User: The target is a DUF6673 domain-containing protein from Lachnospiraceae.

Target sequence: MVIHGICLDFALYNADKDTKEKYFRELEKMQHLLKNVPHGNEQEKNKYLCDSIKQMFDSIFGEGAGVEVCGEENDLLLHMDAYEQLVNEQIRQQEQYNGIMERLGSMRKRK

Starting nanobody, numbered sequentially: DVQLQASGGGSVQAGGSLRLSCVASQNLDDFFILGWYRQVPGSQRERVALIISDFANYAGSVEGRFTISRDNAKNSIYLQMNNLKPEDSAVYYCRALGLGQYWGQGTQVTVSS

The predicted pose of the binder on its target:
Amino acid sequence: MVIHGICLDFALYNADKDTKEKYFRELEKMQHLLKNVPHGNEQEKNKYLCDSIKQMFDSIFGEGAGVEVCGEENDLLLHMDAYEQLVNEQIRQQEQYNGIMERLGSMRKRK
Amino acid sequence: DVQLQASGGGSVQAGGSLRLSCVASQNLDDFFILGWYRQVPGSQRERVALIISDFANYAGSVEGRFTISRDNAKNSIYLQMNNLKPEDSAVYYCRALGLGQYWGQGTQVTVSS
């Protein structure tokens, strides 16, 4: 897949890779982030959220991936856009996989 | 599981305003990103606005006219839509992104010229 012109190897249903385990492990971490956002000024909150999204990309795709995709600055709009694109692609791949499984299921005997 | 209930749609003349509401069945801090999307028949859903914490991201076509907000005490997000245009006519869906994704049932917005 490509996010902000950066090519990322995001094959969730490739059994020869650990991308799926990394992705869902990082999603679980993200669920706790909003409960731990600093009670600081807007710039501190912005940096925390940007750093969190960069770390997610680094964990899934390797060190430096977050900066390549989201830049070095605390542009939260770019970071949010990148995160949404990643989640949308995960969902697209899951729906494609589920559609295959549903078609295989419908080929079974009726009743 | 997570339920999202969208409301506040309706018909309005161009230049008018509407406020959409979306109530979640659980605390909004269980989701990393919340948002509003819209869909015109025959097209894919398109992003209108996203919110993380207190920070918002808008599609260029609505920036300066629409405002997304959240109220954690009410488990609700809102979309204030001002200076509405006929091009804004669509079904509007709220979305929550956490460990999974969840969609509201949609609310129709119709803007007549």
């Amino acid at each position: 897949m490509v996010i902000h012109g950066i090519c990322l190897d995001f094959a969730l249903y490739n059994a020869d890779k650990d991308t799926k385990e990394k992705y869902f492990r990082e999603l679980e971490k993200m669920q706790h982030l909003l409960k731990n956002v600093p009670h600081g000024n807007e710039q501190e909150k912005n940096k925390y959220l940007c750093d969190s999204i960069k770390q997610m990309f680094d964990s899934i795709f390797g060190e430096g991936a977050g900066v390549e995709v989201c830049g070095e600055e605390n542009d939260l709009l770019l970071h949010m856009d990148a995160y949404e694109q990643l989640v949308n692609e995960q969902i697209r791949q899951q729906e494609q996989y589920n559609g295959i499984m549903e078609r295989l299921g419908s080929m079974r005997k009726r009743k | 599981d997570v339920q999202l209930q969208a409301s506040g749609g309706g018909s309005v003349q161009a230049g008018g305003s509407l406020r959409l509401s979306c109530v979640a069945s659980q605390n909004l801090d269980d989701f990393f990103i919340l948002g509003w999307y819209r869909q015109v028949p025959g097209s894919q859903r398109e992003r209108v606005a996203l919110i993380i914490s207190d920070f918002a991201n808008y599609a260029g076509s609505v920036e300066g006219r629409f405002t997304i907000s959240r109220d954690n005490a009410k488990n609700s997000i809102y979309l204030q839509m001002n200076n509405l245009k006929p091009e804004d006519s669509a079904v509007y869906y709220c979305r929550a992104l956490g460990l999974g994704q969840y969609w509201g049932q949609g609310t129709q917005v119709t803007v007549s010229s």

All structures and binding effects here are computed, not measured.

What does I51T+R95Y do? Binder I51 grazes target M80, and R95 hydrogen-bonds to target N88.

Reply: It is a predicted loss, so the start remains the running best. T51 still grazes target M80, while Y95 packs against and hydrogen-bonds to target E84. Removing a positive charge near that glutamate may be the cost.

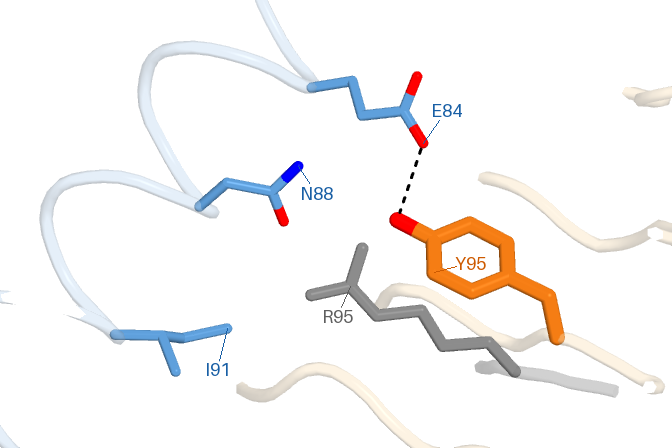
R95Y by target E84, N88 and I91, with the old side chain gray, the new orange and target residues blue. The close-ups each come from a single predicted structure, whose polar contacts are dashed; only those that persist from model to model count as bonds in the text.

User: And D29E+A56Y? D29 lightly touches target Q31, L34 and K35, and A56 brushes target L77.

Reply: The calculation disfavors it. E29 only grazes target K35, and Y56 finds no steady partner. Binder Y37 and R47 lose polar bonds to target E84 and D81, respectively, suggesting an indirect effect.

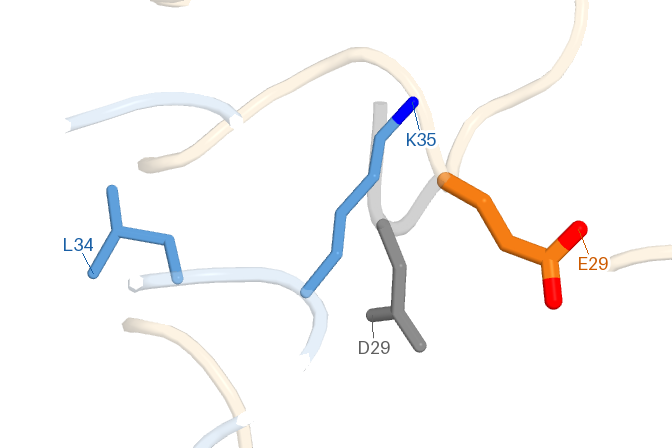
D29E beside target L34 and K35.

User: What about D30T+L50G? D30 forms a salt bridge with target K35, and L50 rests against target E84.

Reply: This design is computed to be unfavorable. T30 makes a backbone hydrogen bond to target Q31, probably too little to replace the bridge and leucine's packing.

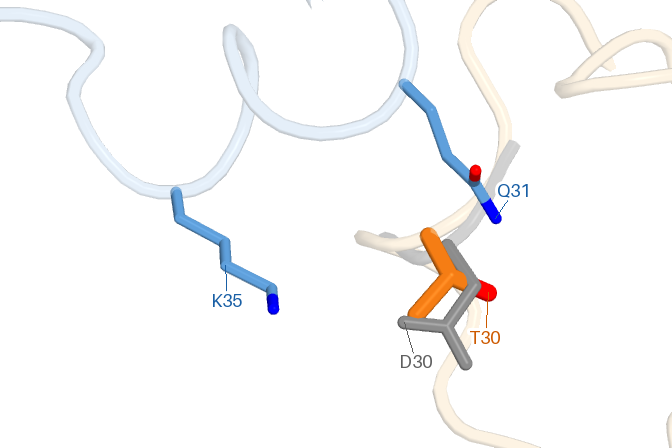
D30T beside target Q31 and K35.

User: I33 lies against target Y83, and L99 against target L27, E28 and Q31. How does I33R+L99P fare?

Reply: It is a large predicted loss. No reliable pose emerges, so contacts cannot explain it, though burying a charge or constraining CDR3 could hurt.

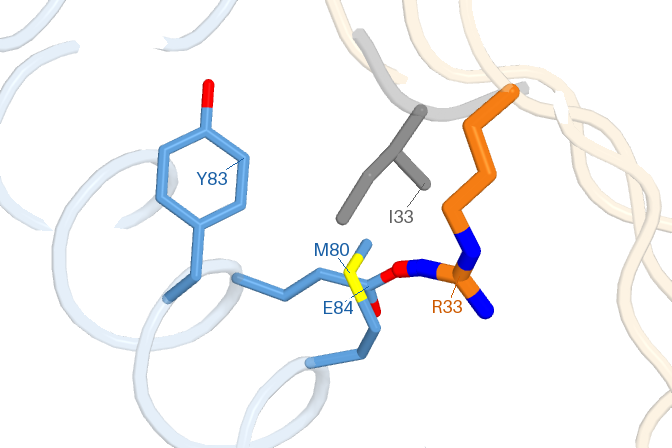
I33R with target M80, Y83 and E84.

User: And D54E+G100S? D54 pairs with target K45, while G100 has no steady contact.

Reply: The calculation favors it, making it the running best. E54 keeps the salt bridge, and S100 also lacks a steady partner. Glutamate's longer reach may help, but the contacts show no clear cause.

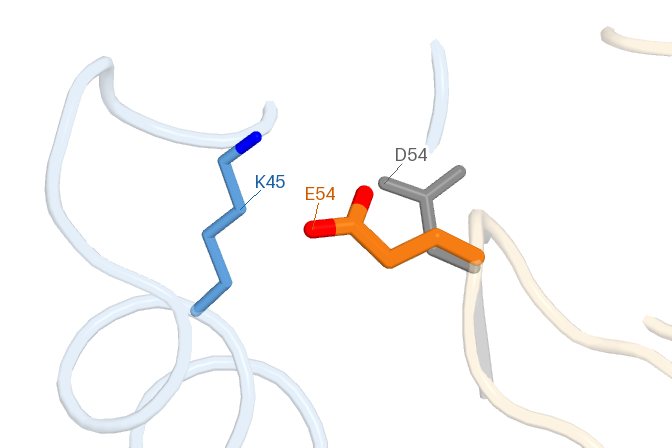
D54E beside target K45.

User: What of D29E+L97M? D29 now rests on target K35, and L97 grazes target E84, V87 and I91.

Reply: The prediction is essentially unchanged, so neither is kept. E29 brushes target Q31 and L34, and M97 target E84, contacts probably too light to matter.

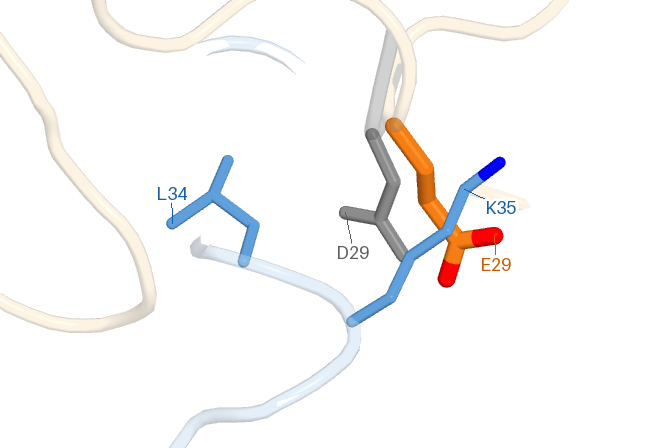
D29E with target L34 and K35.

User: And E54M+Q101A? E54 bridges to target K45, and Q101 leans on target I91.

Reply: It is strongly disfavored by the calculation. The binder cannot be placed reliably, so blaming the missing charge or the shortened side chain is conjecture.

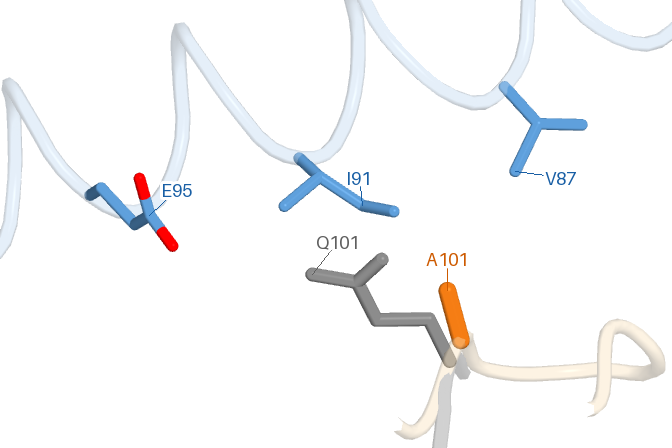
Q101A with target V87, I91 and E95.

User: S53 grazes target L34 and L49, and N57 sits against target L77 and M80. What does S53G+N57V do?

Reply: It brings a large predicted gain and becomes the running best. G53 brushes target L34, and V57 packs against target L76, L77 and M80. The pose shifts: binder F32 meets target L27 and Q31, while binder D30 loses its salt bridge. Valine plausibly suits this nonpolar patch, and glycine may let CDR2 settle, but neither is tested alone.

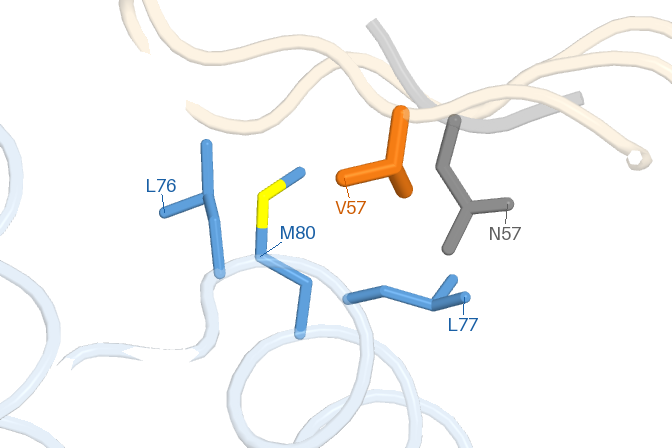
N57V with target L76, L77 and M80.

User: And F32Y+I52L? F32 now contacts target L27 and Q31, and I52 target L34, M80 and Y83.

Reply: This is computed to be favorable, and both join the running best. Y32 packs against target L27 and V87, with a backbone hydrogen bond to target Y83. L52 keeps isoleucine's partners and adds target L49, perhaps because its branching fits the hydrophobic surface better.

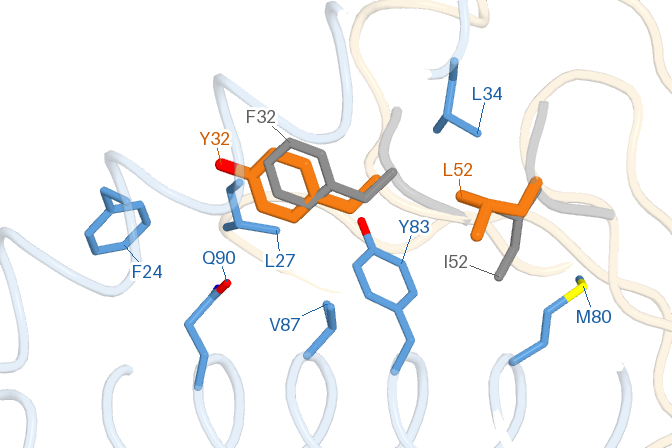
F32Y+I52L amid target L27, L34, M80, Y83 and V87.

User: What about F55P+S100T? F55 nestles among target L34, V37, K45, L49 and L76, and S100 grazes target I91 and E95.

Reply: A large predicted loss follows. P55 packs only against target L49, while T100 keeps serine's light contacts. Proline probably cannot fill the aromatic ring's space and may distort CDR2.

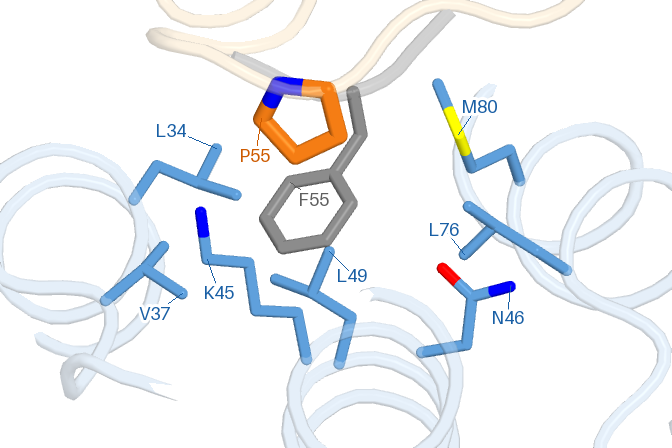
F55P amid target L34, V37, K45, L49 and L76.

User: And Y32N+F55Y? Y32 contacts target L27, Y83 and V87, and F55 occupies that same largely nonpolar site.

Reply: The calculation strongly disfavors it. N32 hydrogen-bonds to target Y83 and the L27 backbone but leaves target V87. Y55 loses target L34 and V37. The added hydroxyl may fit poorly, though shrinking binder position 32 could matter as much.

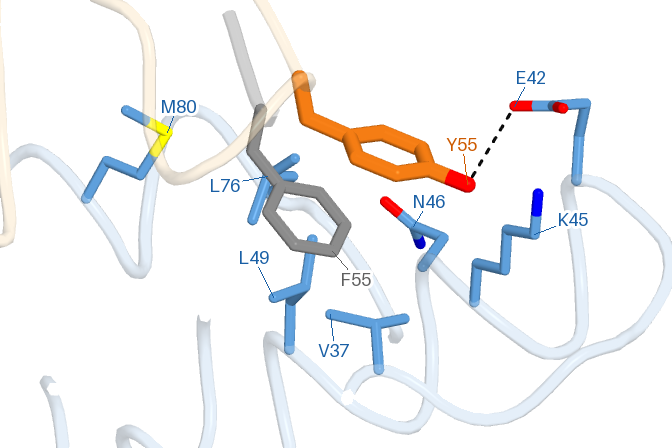
F55Y amid target V37, K45, L49 and L76.

User: How about F55G+G98L? F55 fills that site, and G98 makes a backbone hydrogen bond to target Q90.

Reply: It is computed to be highly unfavorable. G55 merely brushes target L49, L76 and M80, and L98 loses the hydrogen bond. Emptying the ring's site is a likely contributor.

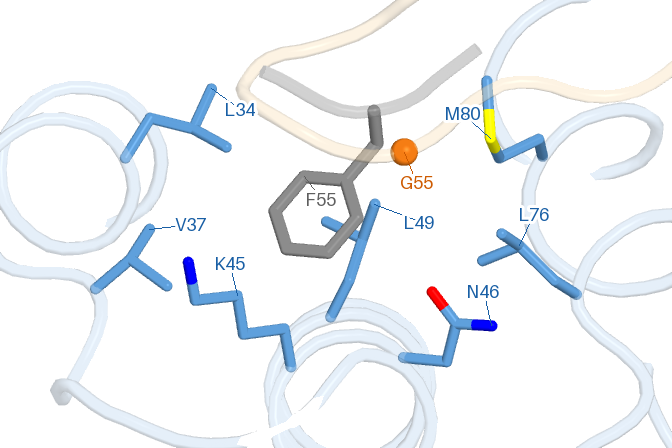
F55G amid target L34, V37, L49, L76 and M80.

User: And G98S+S100G? G98 bonds to target Q90, and S100 skims target I91 and E95.

Reply: The calculation is indifferent, and the running best stands. S98 preserves the backbone bond, and G100 grazes target I91, so these small exchanges seem tolerated.

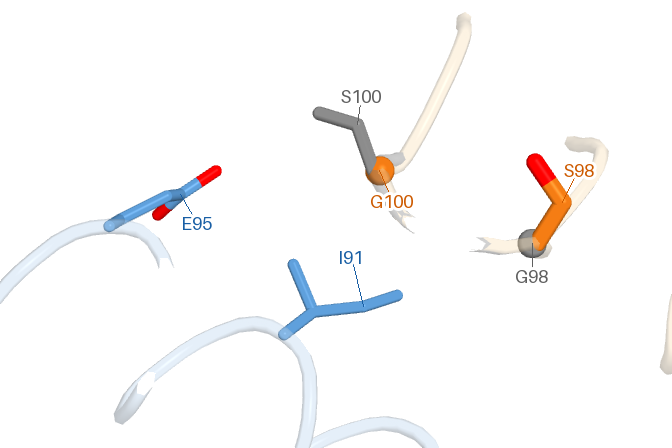
G98S+S100G with target I91 and E95.

User: G53 brushes target L34, and G98 has its bond to target Q90. What does G53A+G98Y do?

Reply: It is computed to be neutral and is not kept. A53 packs against target L34, while Y98 meets target L27 and hydrogen-bonds to target Q31. Binder D29 and F31 lose their backbone bonds to that glutamine, possibly cancelling the benefit.

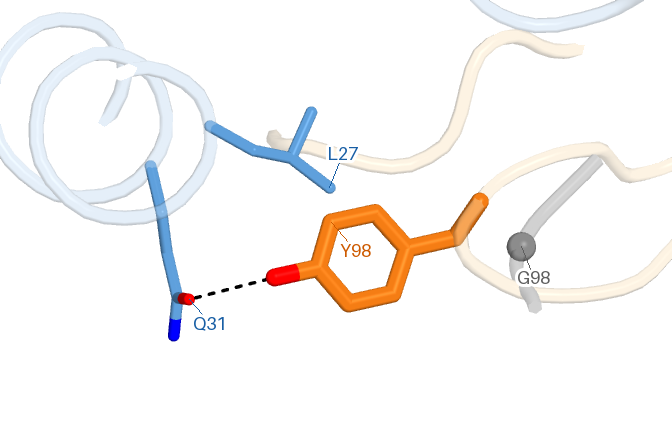
G98Y beside target L27 and Q31.

User: And F31Y+L97M? F31 has a backbone bond to target Q31, and L97 rests on target V87 and I91.

Reply: There is little predicted change, so the running best stays. Y31 adds target L27, M30 and Y83, and M97 adds target E84 and N88. However, binder Y32 leaves target L27, and binder D29 leaves target K35, which may offset the additions.

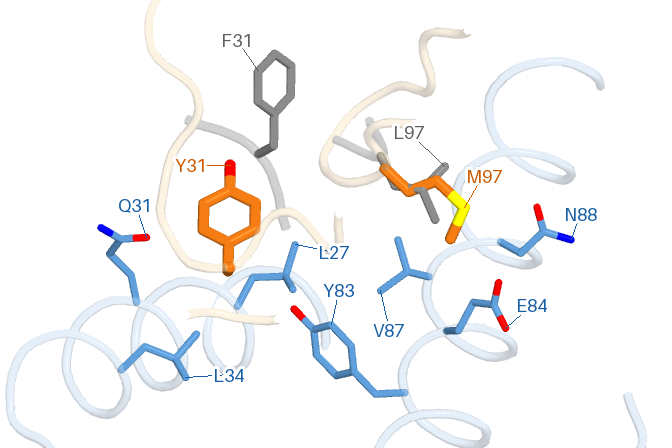
F31Y+L97M with target L27, Q31, Y83, E84, V87 and N88.

User: What about L52I+F55L? L52 contacts target L34, L49, M80 and Y83, and F55 shares the first two, plus target V37, K45 and L76.

Reply: The result is a large predicted loss. I52 gives up target L49, and L55 gives up target L34 and V37. Both remain hydrophobic, which suggests that size and shape matter too.

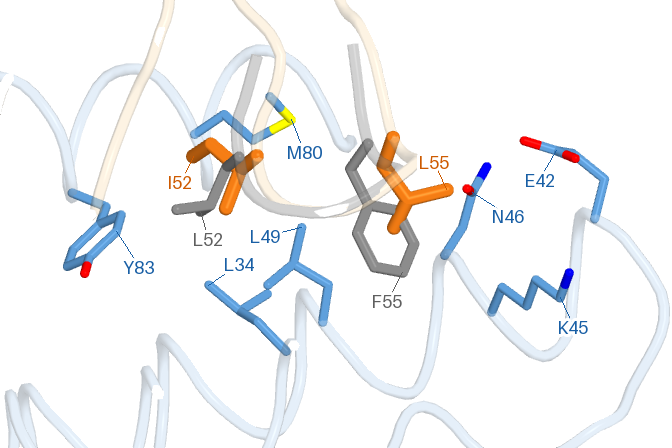
L52I+F55L amid target L34, K45, L49, M80 and Y83.

User: And L50D+L52V? L50 lies against target E84, and L52 against target L34, L49, M80 and Y83.

Reply: It is heavily disfavored by the calculation. D50 puts a negative charge near target E84, and the shorter V52 misses target L49. Repulsion and poorer packing could both contribute.

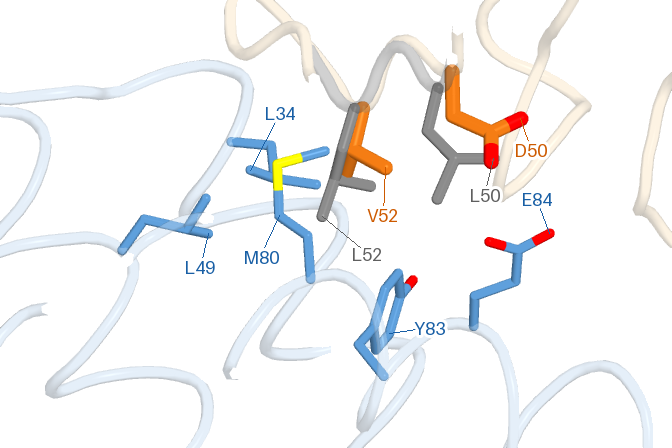
L50D+L52V with target L34, L49, M80, Y83 and E84.

User: Which design is best overall?

Reply: The one carrying F32Y+I52L+S53G+D54E+N57V+G100S, a large predicted gain over the start, with a confidently modelled interface.

Its sequence: DVQLQASGGGSVQAGGSLRLSCVASQNLDDFYILGWYRQVPGSQRERVALILGEFAVYAGSVEGRFTISRDNAKNSIYLQMNNLKPEDSAVYYCRALGLSQYWGQGTQVTVSS

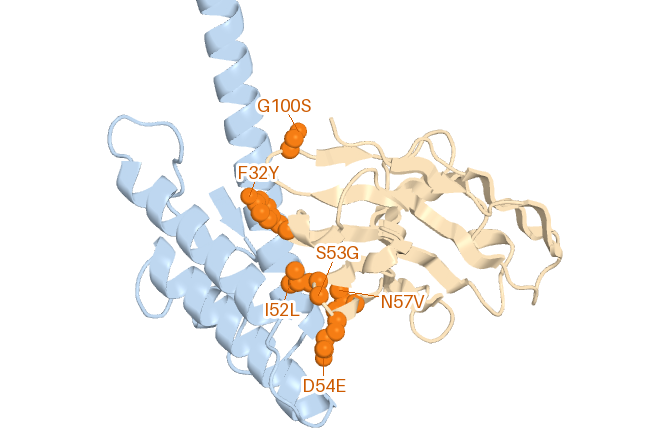
The whole complex, with the target pale blue, the binder pale orange and substituted side chains as orange spheres.

User: What does this target want from a binder?

Reply: The predictions favor a closely fitted hydrophobic CDR2: leucine at 52, phenylalanine at 55 and valine at 57, together covering target L34, V37, L49, L76, L77, M80 and Y83, with a small residue at binder 53. Binder Y32, I33 and L97 extend the packing across target L27, Y83, V87 and I91.

Around this core, they favor complementary charges: binder E54 for target K45, binder R47 for target D81 and E84, and binder R95 for target E84. Backbone hydrogen bonds tie CDR1 to target Q31 and CDR3 to target Q90. Binder positions 31, 97, 98 and 100 tolerate some variation.

Because substitutions come in pairs, individual roles are inferred. Still, the predictions argue against replacing binder F55, shortening L52, stripping the charge from E54 or R95, or placing an acidic side chain beside target E84.